Shaping a nanobody against an archaeal restriction endonuclease

A phenylalanine on one of the target's helices lies where the binder's CDR2 and CDR3 loops meet. The target is a restriction endonuclease from Archaea, and the binder is a 117-residue nanobody, numbered straight along its chain. Every structure and outcome here is a computed prediction, not a measurement.

Target sequence: MSTPIGEVSLTKLSKNFLVHFLKKSHAKFKLIKNAKRISQDGETHKLDFLIIDKHTNEEVGVLLKDWNRSISITVVNSFINEIKELGLSSGILIGGRFSDSARTRAEDSAKVNLITRGRMVTWLVQHGIDVEP

Starting binder: QVQLQESGGGLVQPGGSLRLSCAASGSISKLYSMGWYRQAPGKQREPVAISIPFGLTYYAEPVKGRFTISRDNAQNKVYLQMNSLKPEDTAVYYCWLYDLESDSSSWGQGTQVTVSS

That phenylalanine is the target's Phe21. On one side of it, CDR2 reaches strands carrying the target's Ile92 and Ile115. On the other, CDR3 lies against target helices bearing Lys24, Arg119 and Trp123. Each round changes the working design, the best so far, and is judged against it.

Round 1. In this model, E101F appears to leave the binder better at binding the target. In CDR3, Glu101 forms a salt bridge with the target's Arg119, whereas Phe101 packs against it. Arginine offers a flat head and a hydrocarbon stem, so it can plausibly suit a nonpolar partner. Elsewhere, the binder's Lys30 gains hydrogen bonds to the target backbone at Ala106, Ser109 and Val112. The change is carried forward.

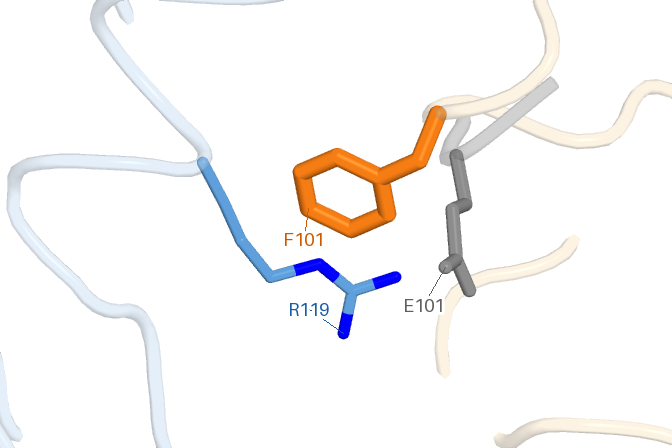
E101F beside the target's Arg119, with the old side chain gray, the new one orange and target residues blue. The close-ups each come from a single predicted structure, whose polar contacts are dashed; the text goes by what most predictions agree on, which may be fewer bonds.

Round 2. Introduced into CDR3, F101D/D103N gives a lower predicted affinity. Asp101 trades packing on the target's Arg119 for a salt bridge, while Asn103 contacts the target's His127 just as Asp103 does. The binder's Lys30 loses its bonds to the target backbone. This looks like round 1 in reverse, which casts suspicion on the acid at 101, though the changes are not separated. The working design stands.

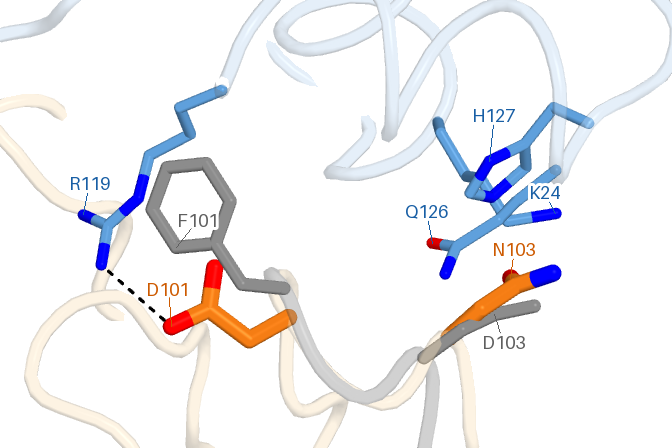
F101D/D103N with the target's Lys24, Arg119, Gln126 and His127.

Round 3. My read on the prediction for I50P/P53N/Y98D is probably a large loss in affinity. In the working design, CDR2's Ile50 and Pro53 rest on the target's His26 and Phe21, and CDR3's Tyr98 contacts its Lys24 and Trp123. The variant has no reliable placement on the target, so its contacts cannot be read. Moving a proline may distort CDR2, but any of the changes could be responsible. None is kept.

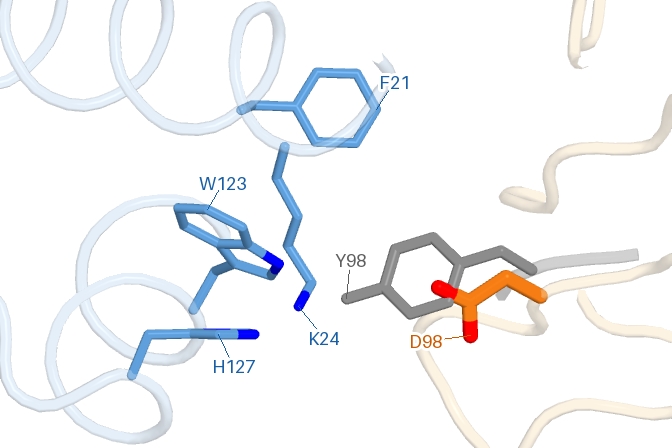
Y98D, with the variant laid onto the earlier design's pose, near the target's Phe21, Lys24, Trp123 and His127.

Round 4. Y98N, placed in the working design, shifts predicted binding favorably. Tyr98 lies against the target's Lys24 and hydrogen-bonds to its Trp123, while Asn98 holds no lasting contact at this stage. Other binder residues adjust: Leu31 reaches the target's Ile115, Phe101 reaches Phe17, and Leu100 exchanges packing on Phe17 and Trp123 for Ser25. The contacts do not clearly explain the gain, though a smaller residue may give CDR3 room to settle. Asn98 stays.

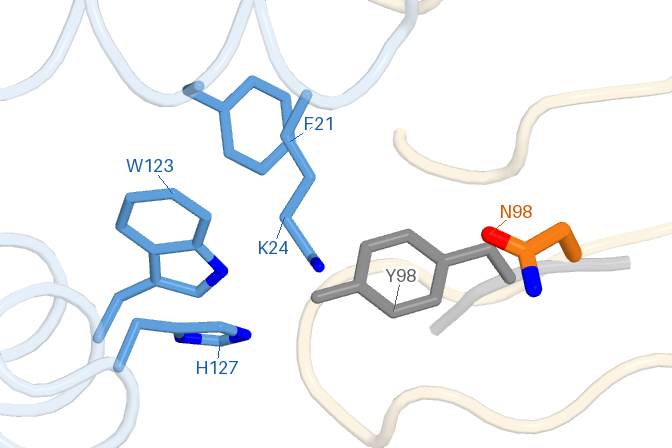
Y98N with the target's Phe21, Lys24, Trp123 and His127.

Round 5. D99G/S105D appears, in the model, to make the binder better at binding the target. Neither original CDR3 residue has a steady partner. Now Asp105 forms a salt bridge with the target's Lys24, and Gly99 grazes its Trp123. The pose shifts, so the binder's Ser33 hydrogen-bonds to the target's Ser25, and framework residues Tyr37 and Pro47 engage its His26. The binder's Thr57 and Leu100 give up some contacts. Both the charge pair and glycine's flexibility could contribute, and both changes are adopted.

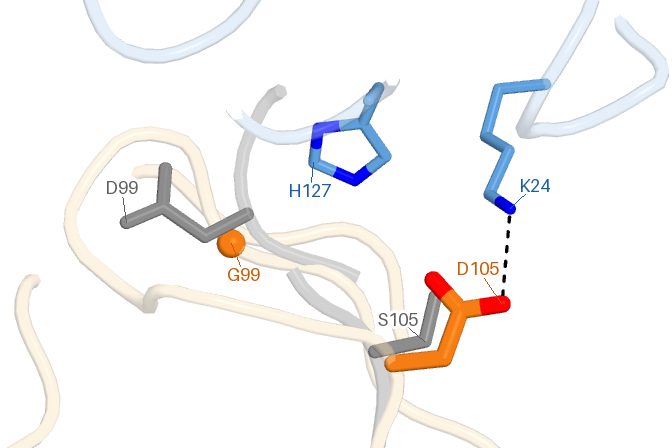
D99G/S105D, with the old binder laid onto the new pose, near the target's Lys24 and His127.

Round 6. With S102T/D103N/S104G in CDR3, the computed affinity improves. Thr102 brushes the target's Gln126, as Ser102 does. Asn103 gives up the hydrogen bond and packing that Asp103 has with Gln126, and Gly104 comes just within reach of the target's His127. Farther away, the binder's Phe54 gains packing on the target's Leu22. These contacts offer little explanation, and no single change can take the credit. All three join the working design.

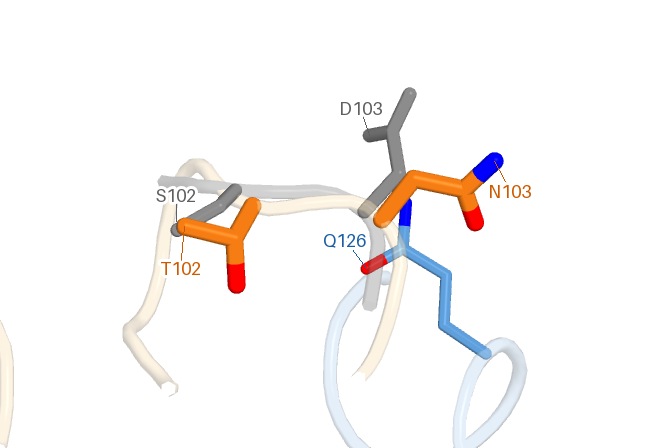
S102T and D103N beside the target's Gln126.

Round 7. I read the modelled result for D105G as probably a large drop in affinity. Asp105 pairs with the target's Lys24, and glycine has no side chain to do so. The binder's Ile50 and Phe54 also lose packing on the target's Ser25 and Ile115, respectively. Because this change is made alone, it suggests that the aspartate helps hold the wider interface in place. Asp105 remains.

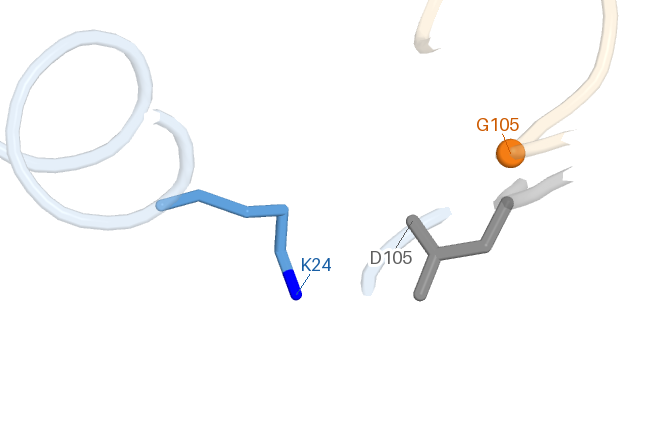
D105G beside the target's Lys24.

Round 8. Placing F101M in the working design leaves predicted binding about where it is. Met101 packs against the target's Arg119 as Phe101 does, so an aromatic ring seems unnecessary. A sizeable nonpolar side chain appears to be enough, consistent with the poorer showing of the designs carrying an acid here. The working design keeps Phe101.

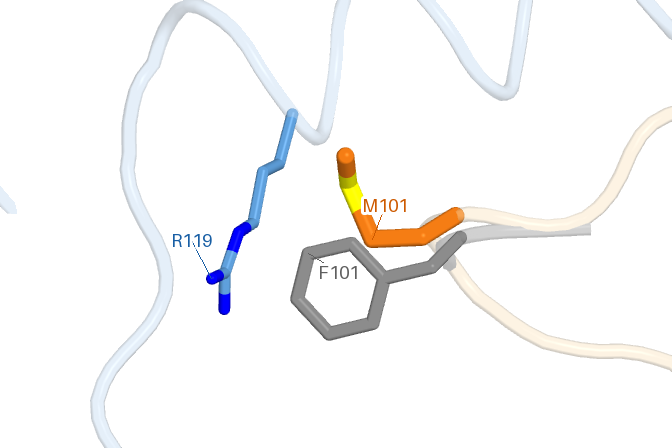
F101M beside the target's Arg119.

Round 9. In the model, D105E appears to leave the binder worse at binding the target. Glu105 preserves the salt bridge to the target's Lys24 and adds packing against it. However, the binder's Asn98 loses its own contact with Lys24, and Ile50 slips off the target's Ser25. Charge is apparently only part of the requirement: the extra methylene may hold the partners at a less suitable spacing. The change is dropped.

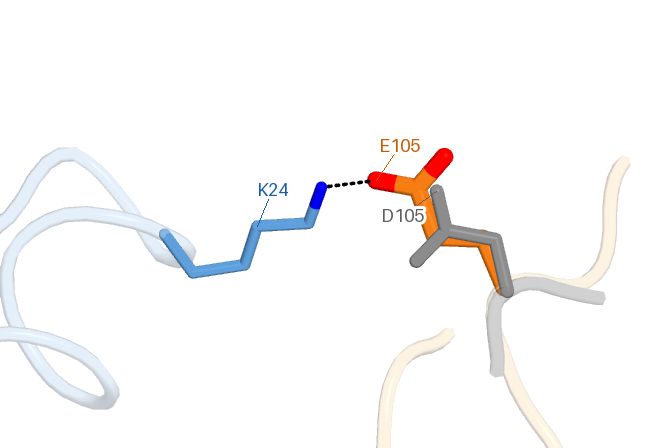
D105E beside the target's Lys24.

Round 10. Introduced into CDR1, S33W gives a predicted affinity that is severely compromised. Ser33 hydrogen-bonds to the target's Ser25, whereas Trp33 spreads across its Phe21, Lys24, Ser25 and Trp123. Meanwhile, the binder's Asn98 loses the hydrogen bonds it has by now formed with the target's Trp123 and His127, and Ile50 leaves the target's His26. The large ring probably crowds its neighbors, so touching more of the target need not mean fitting it better. Ser33 stays.

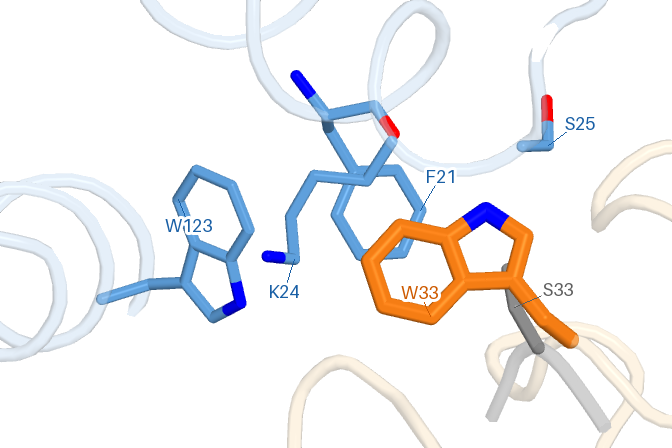
S33W with the target's Phe21, Lys24, Ser25 and Trp123.

Round 11. My reading of the prediction for F54G is probably a steep loss in affinity. CDR2's Phe54 nestles among the target's Phe21, Leu22, Val60, Ile92, Asn113 and Ile115, with a backbone hydrogen bond to Ser90. Gly54 only skims the target's Val60, Ser89 and Ser90. Removing the ring likely leaves this largely hydrophobic pocket between helix and strands unfilled. Phe54 is retained.

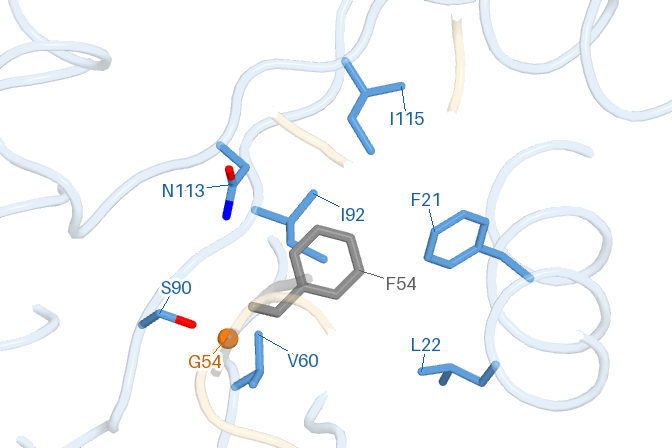
F54G with the target's Phe21, Leu22, Val60, Ser90, Ile92, Asn113 and Ile115.

Round 12. F54L, placed in the working design, shifts predicted binding very unfavorably. Leu54 keeps the backbone bond to the target's Ser90 and the packing on Val60, Ile92 and Asn113, but falls short of Phe21, Leu22 and Ile115. Taken with the glycine result, this suggests that hydrophobicity alone is insufficient, and that the pocket needs the ring's size and shape. The working design is unchanged.

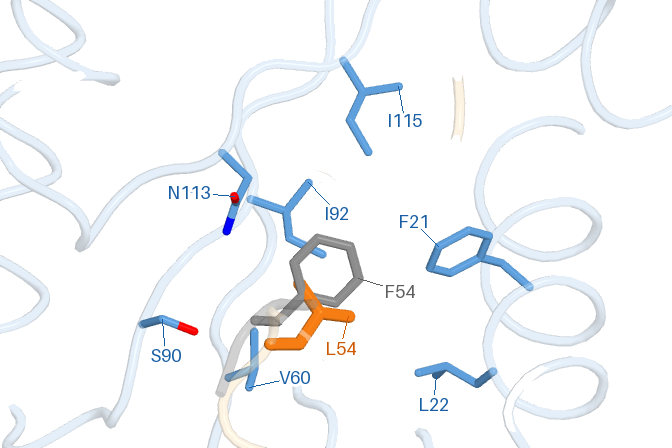
F54L with the target's Phe21, Leu22, Val60, Ser90, Ile92, Asn113 and Ile115.

Round 13. In this model, K30R/Y58L/G99A appears to make the binder far worse at binding the target. In the working design, CDR1's Lys30 bonds to the target backbone, CDR2's Tyr58 rests on the target's His26, and CDR3's Gly99 lightly touches its Phe21 and Trp123. The model cannot place the variant with confidence. With all three loops altered together, the cause cannot be assigned, and the changes are discarded.

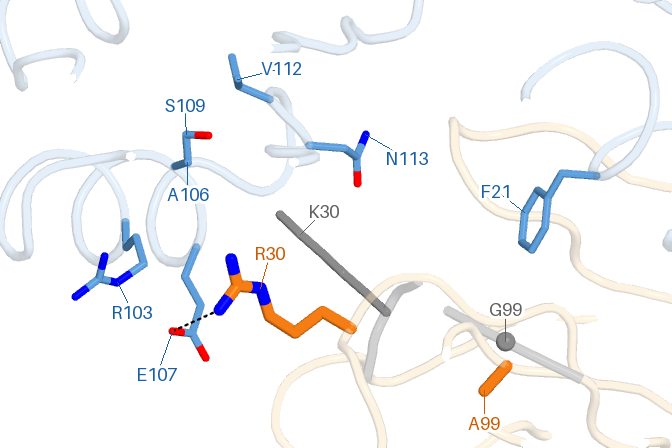
K30R and G99A with the target's Phe21, Arg103, Ala106, Glu107, Ser109, Val112 and Asn113.

Round 14. With P53F/L100E in the binder, the computed affinity falls. Phe53 keeps Pro53's contact with the target's Phe21 and extends to Asn113 and Ile115, while the neighboring Phe54 loses the target's Val60. Glu100 gains a salt bridge with the target's Arg119 and still meets Trp123, but gives up Leu100's packing on Phe17 and Ile115. Crowding in CDR2 or a charge on a hydrophobic patch could each be the cost. Neither change is kept.

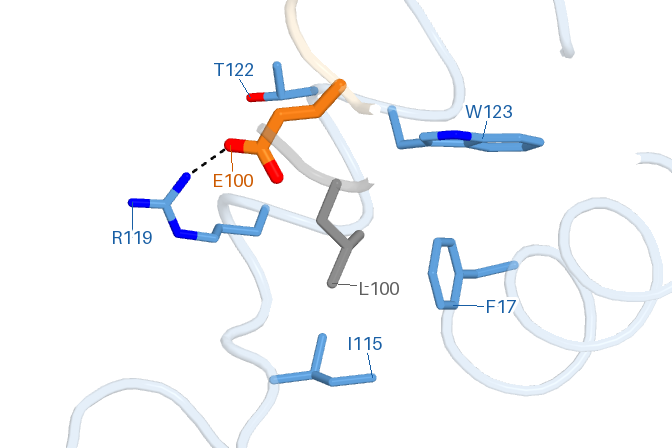
L100E with the target's Phe17, Ile115, Arg119, Thr122 and Trp123.

Round 15. I take the prediction for L56A/Y58H as probably a major loss in affinity. In CDR2, Leu56 leans on the target's Asp53 and Tyr58 on its His26. Both replacements are smaller, and no dependable pose emerges. Lost packing along this edge is a reasonable guess, though the share of each change is unknown. The working design stands.

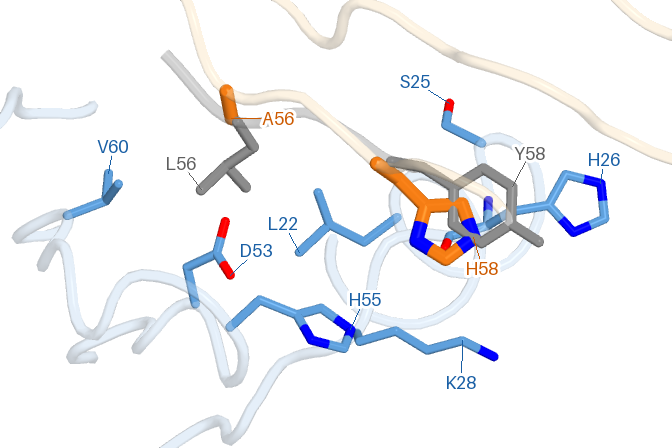
L56A/Y58H, with the variant laid onto the earlier design's pose, near the target's Leu22, Ser25, His26, Lys28, Asp53, His55 and Val60.

Round 16. G99K, placed in the working design, shifts modelled binding sharply for the worse. Gly99 sits close to the target's Phe21 and Trp123, whereas Lys99 finds no steady partner. The binder's Ser33, Tyr37 and Pro47 lose the contacts with the target's Ser25 and His26 that appear in round 5. That pose may depend on glycine's small size or backbone freedom. Gly99 stays.

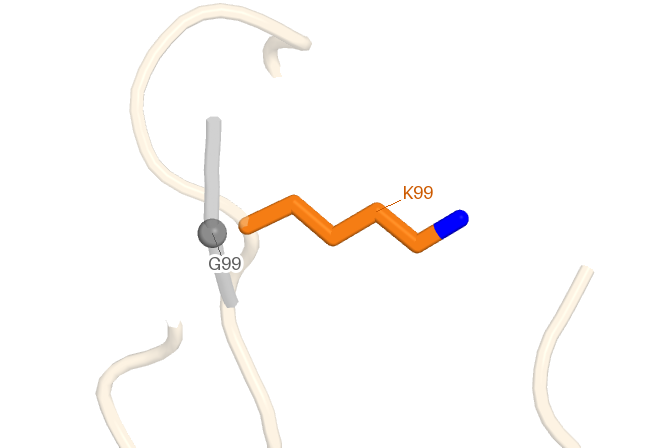
G99K, with the old binder laid onto the new pose and no target residue close enough to be drawn.

Round 17. In the model, Y58L/F101A appears to leave the binder much worse at binding the target. The changes remove the rings that lie against the target's His26 and Arg119, and the variant has no trustworthy pose. Every variant that replaces Tyr58 ends this way, which hints that it matters, but it is never changed alone. Neither change is carried forward.

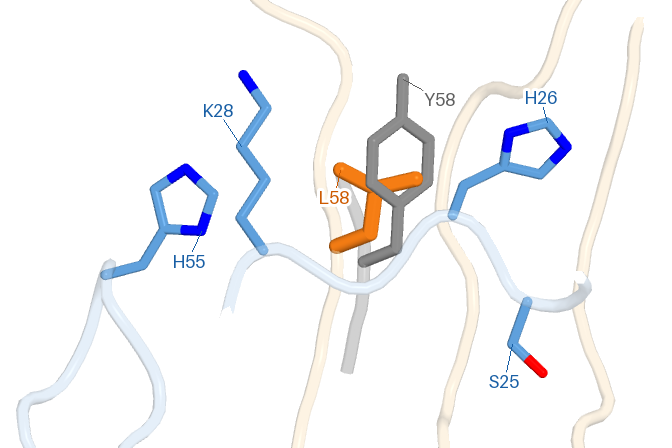
Y58L with the target's Ser25, His26, Lys28 and His55.

The best design overall comes from round 6 and carries Y98N/D99G/E101F/S102T/D103N/S104G/S105D, all in CDR3. It is predicted to bind far better than the start, with a confidently modelled interface.

Final binder: QVQLQESGGGLVQPGGSLRLSCAASGSISKLYSMGWYRQAPGKQREPVAISIPFGLTYYAEPVKGRFTISRDNAQNKVYLQMNSLKPEDTAVYYCWLNGLFTNGDSWGQGTQVTVSS

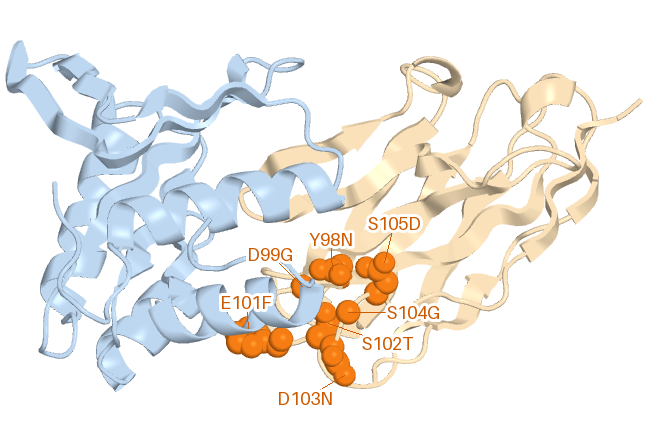
The whole final complex, with the target pale blue, the binder pale orange and the side chains that differ from the start as orange spheres.

For this target, the predictions favor a phenylalanine at binder position 54, filling the pocket beside the target's Phe21, and an aspartate at 105, paired with its Lys24. They favor a sizeable nonpolar residue, phenylalanine or methionine, at 101 against the target's Arg119. Positions 33, 98 and 99 do best with compact residues: serine, asparagine and glycine. The binder's Lys30, Ile50, Pro53, Leu56, Tyr58 and Leu100 also carry the interface and seem worth keeping, although they are only changed in combination.

The predictions argue against shrinking position 54, removing or lengthening the acid at 105, and putting tryptophan at 33 or lysine at 99. More tentatively, they discourage trading nonpolar packing at 100 or 101 for a salt bridge to the target's Arg119.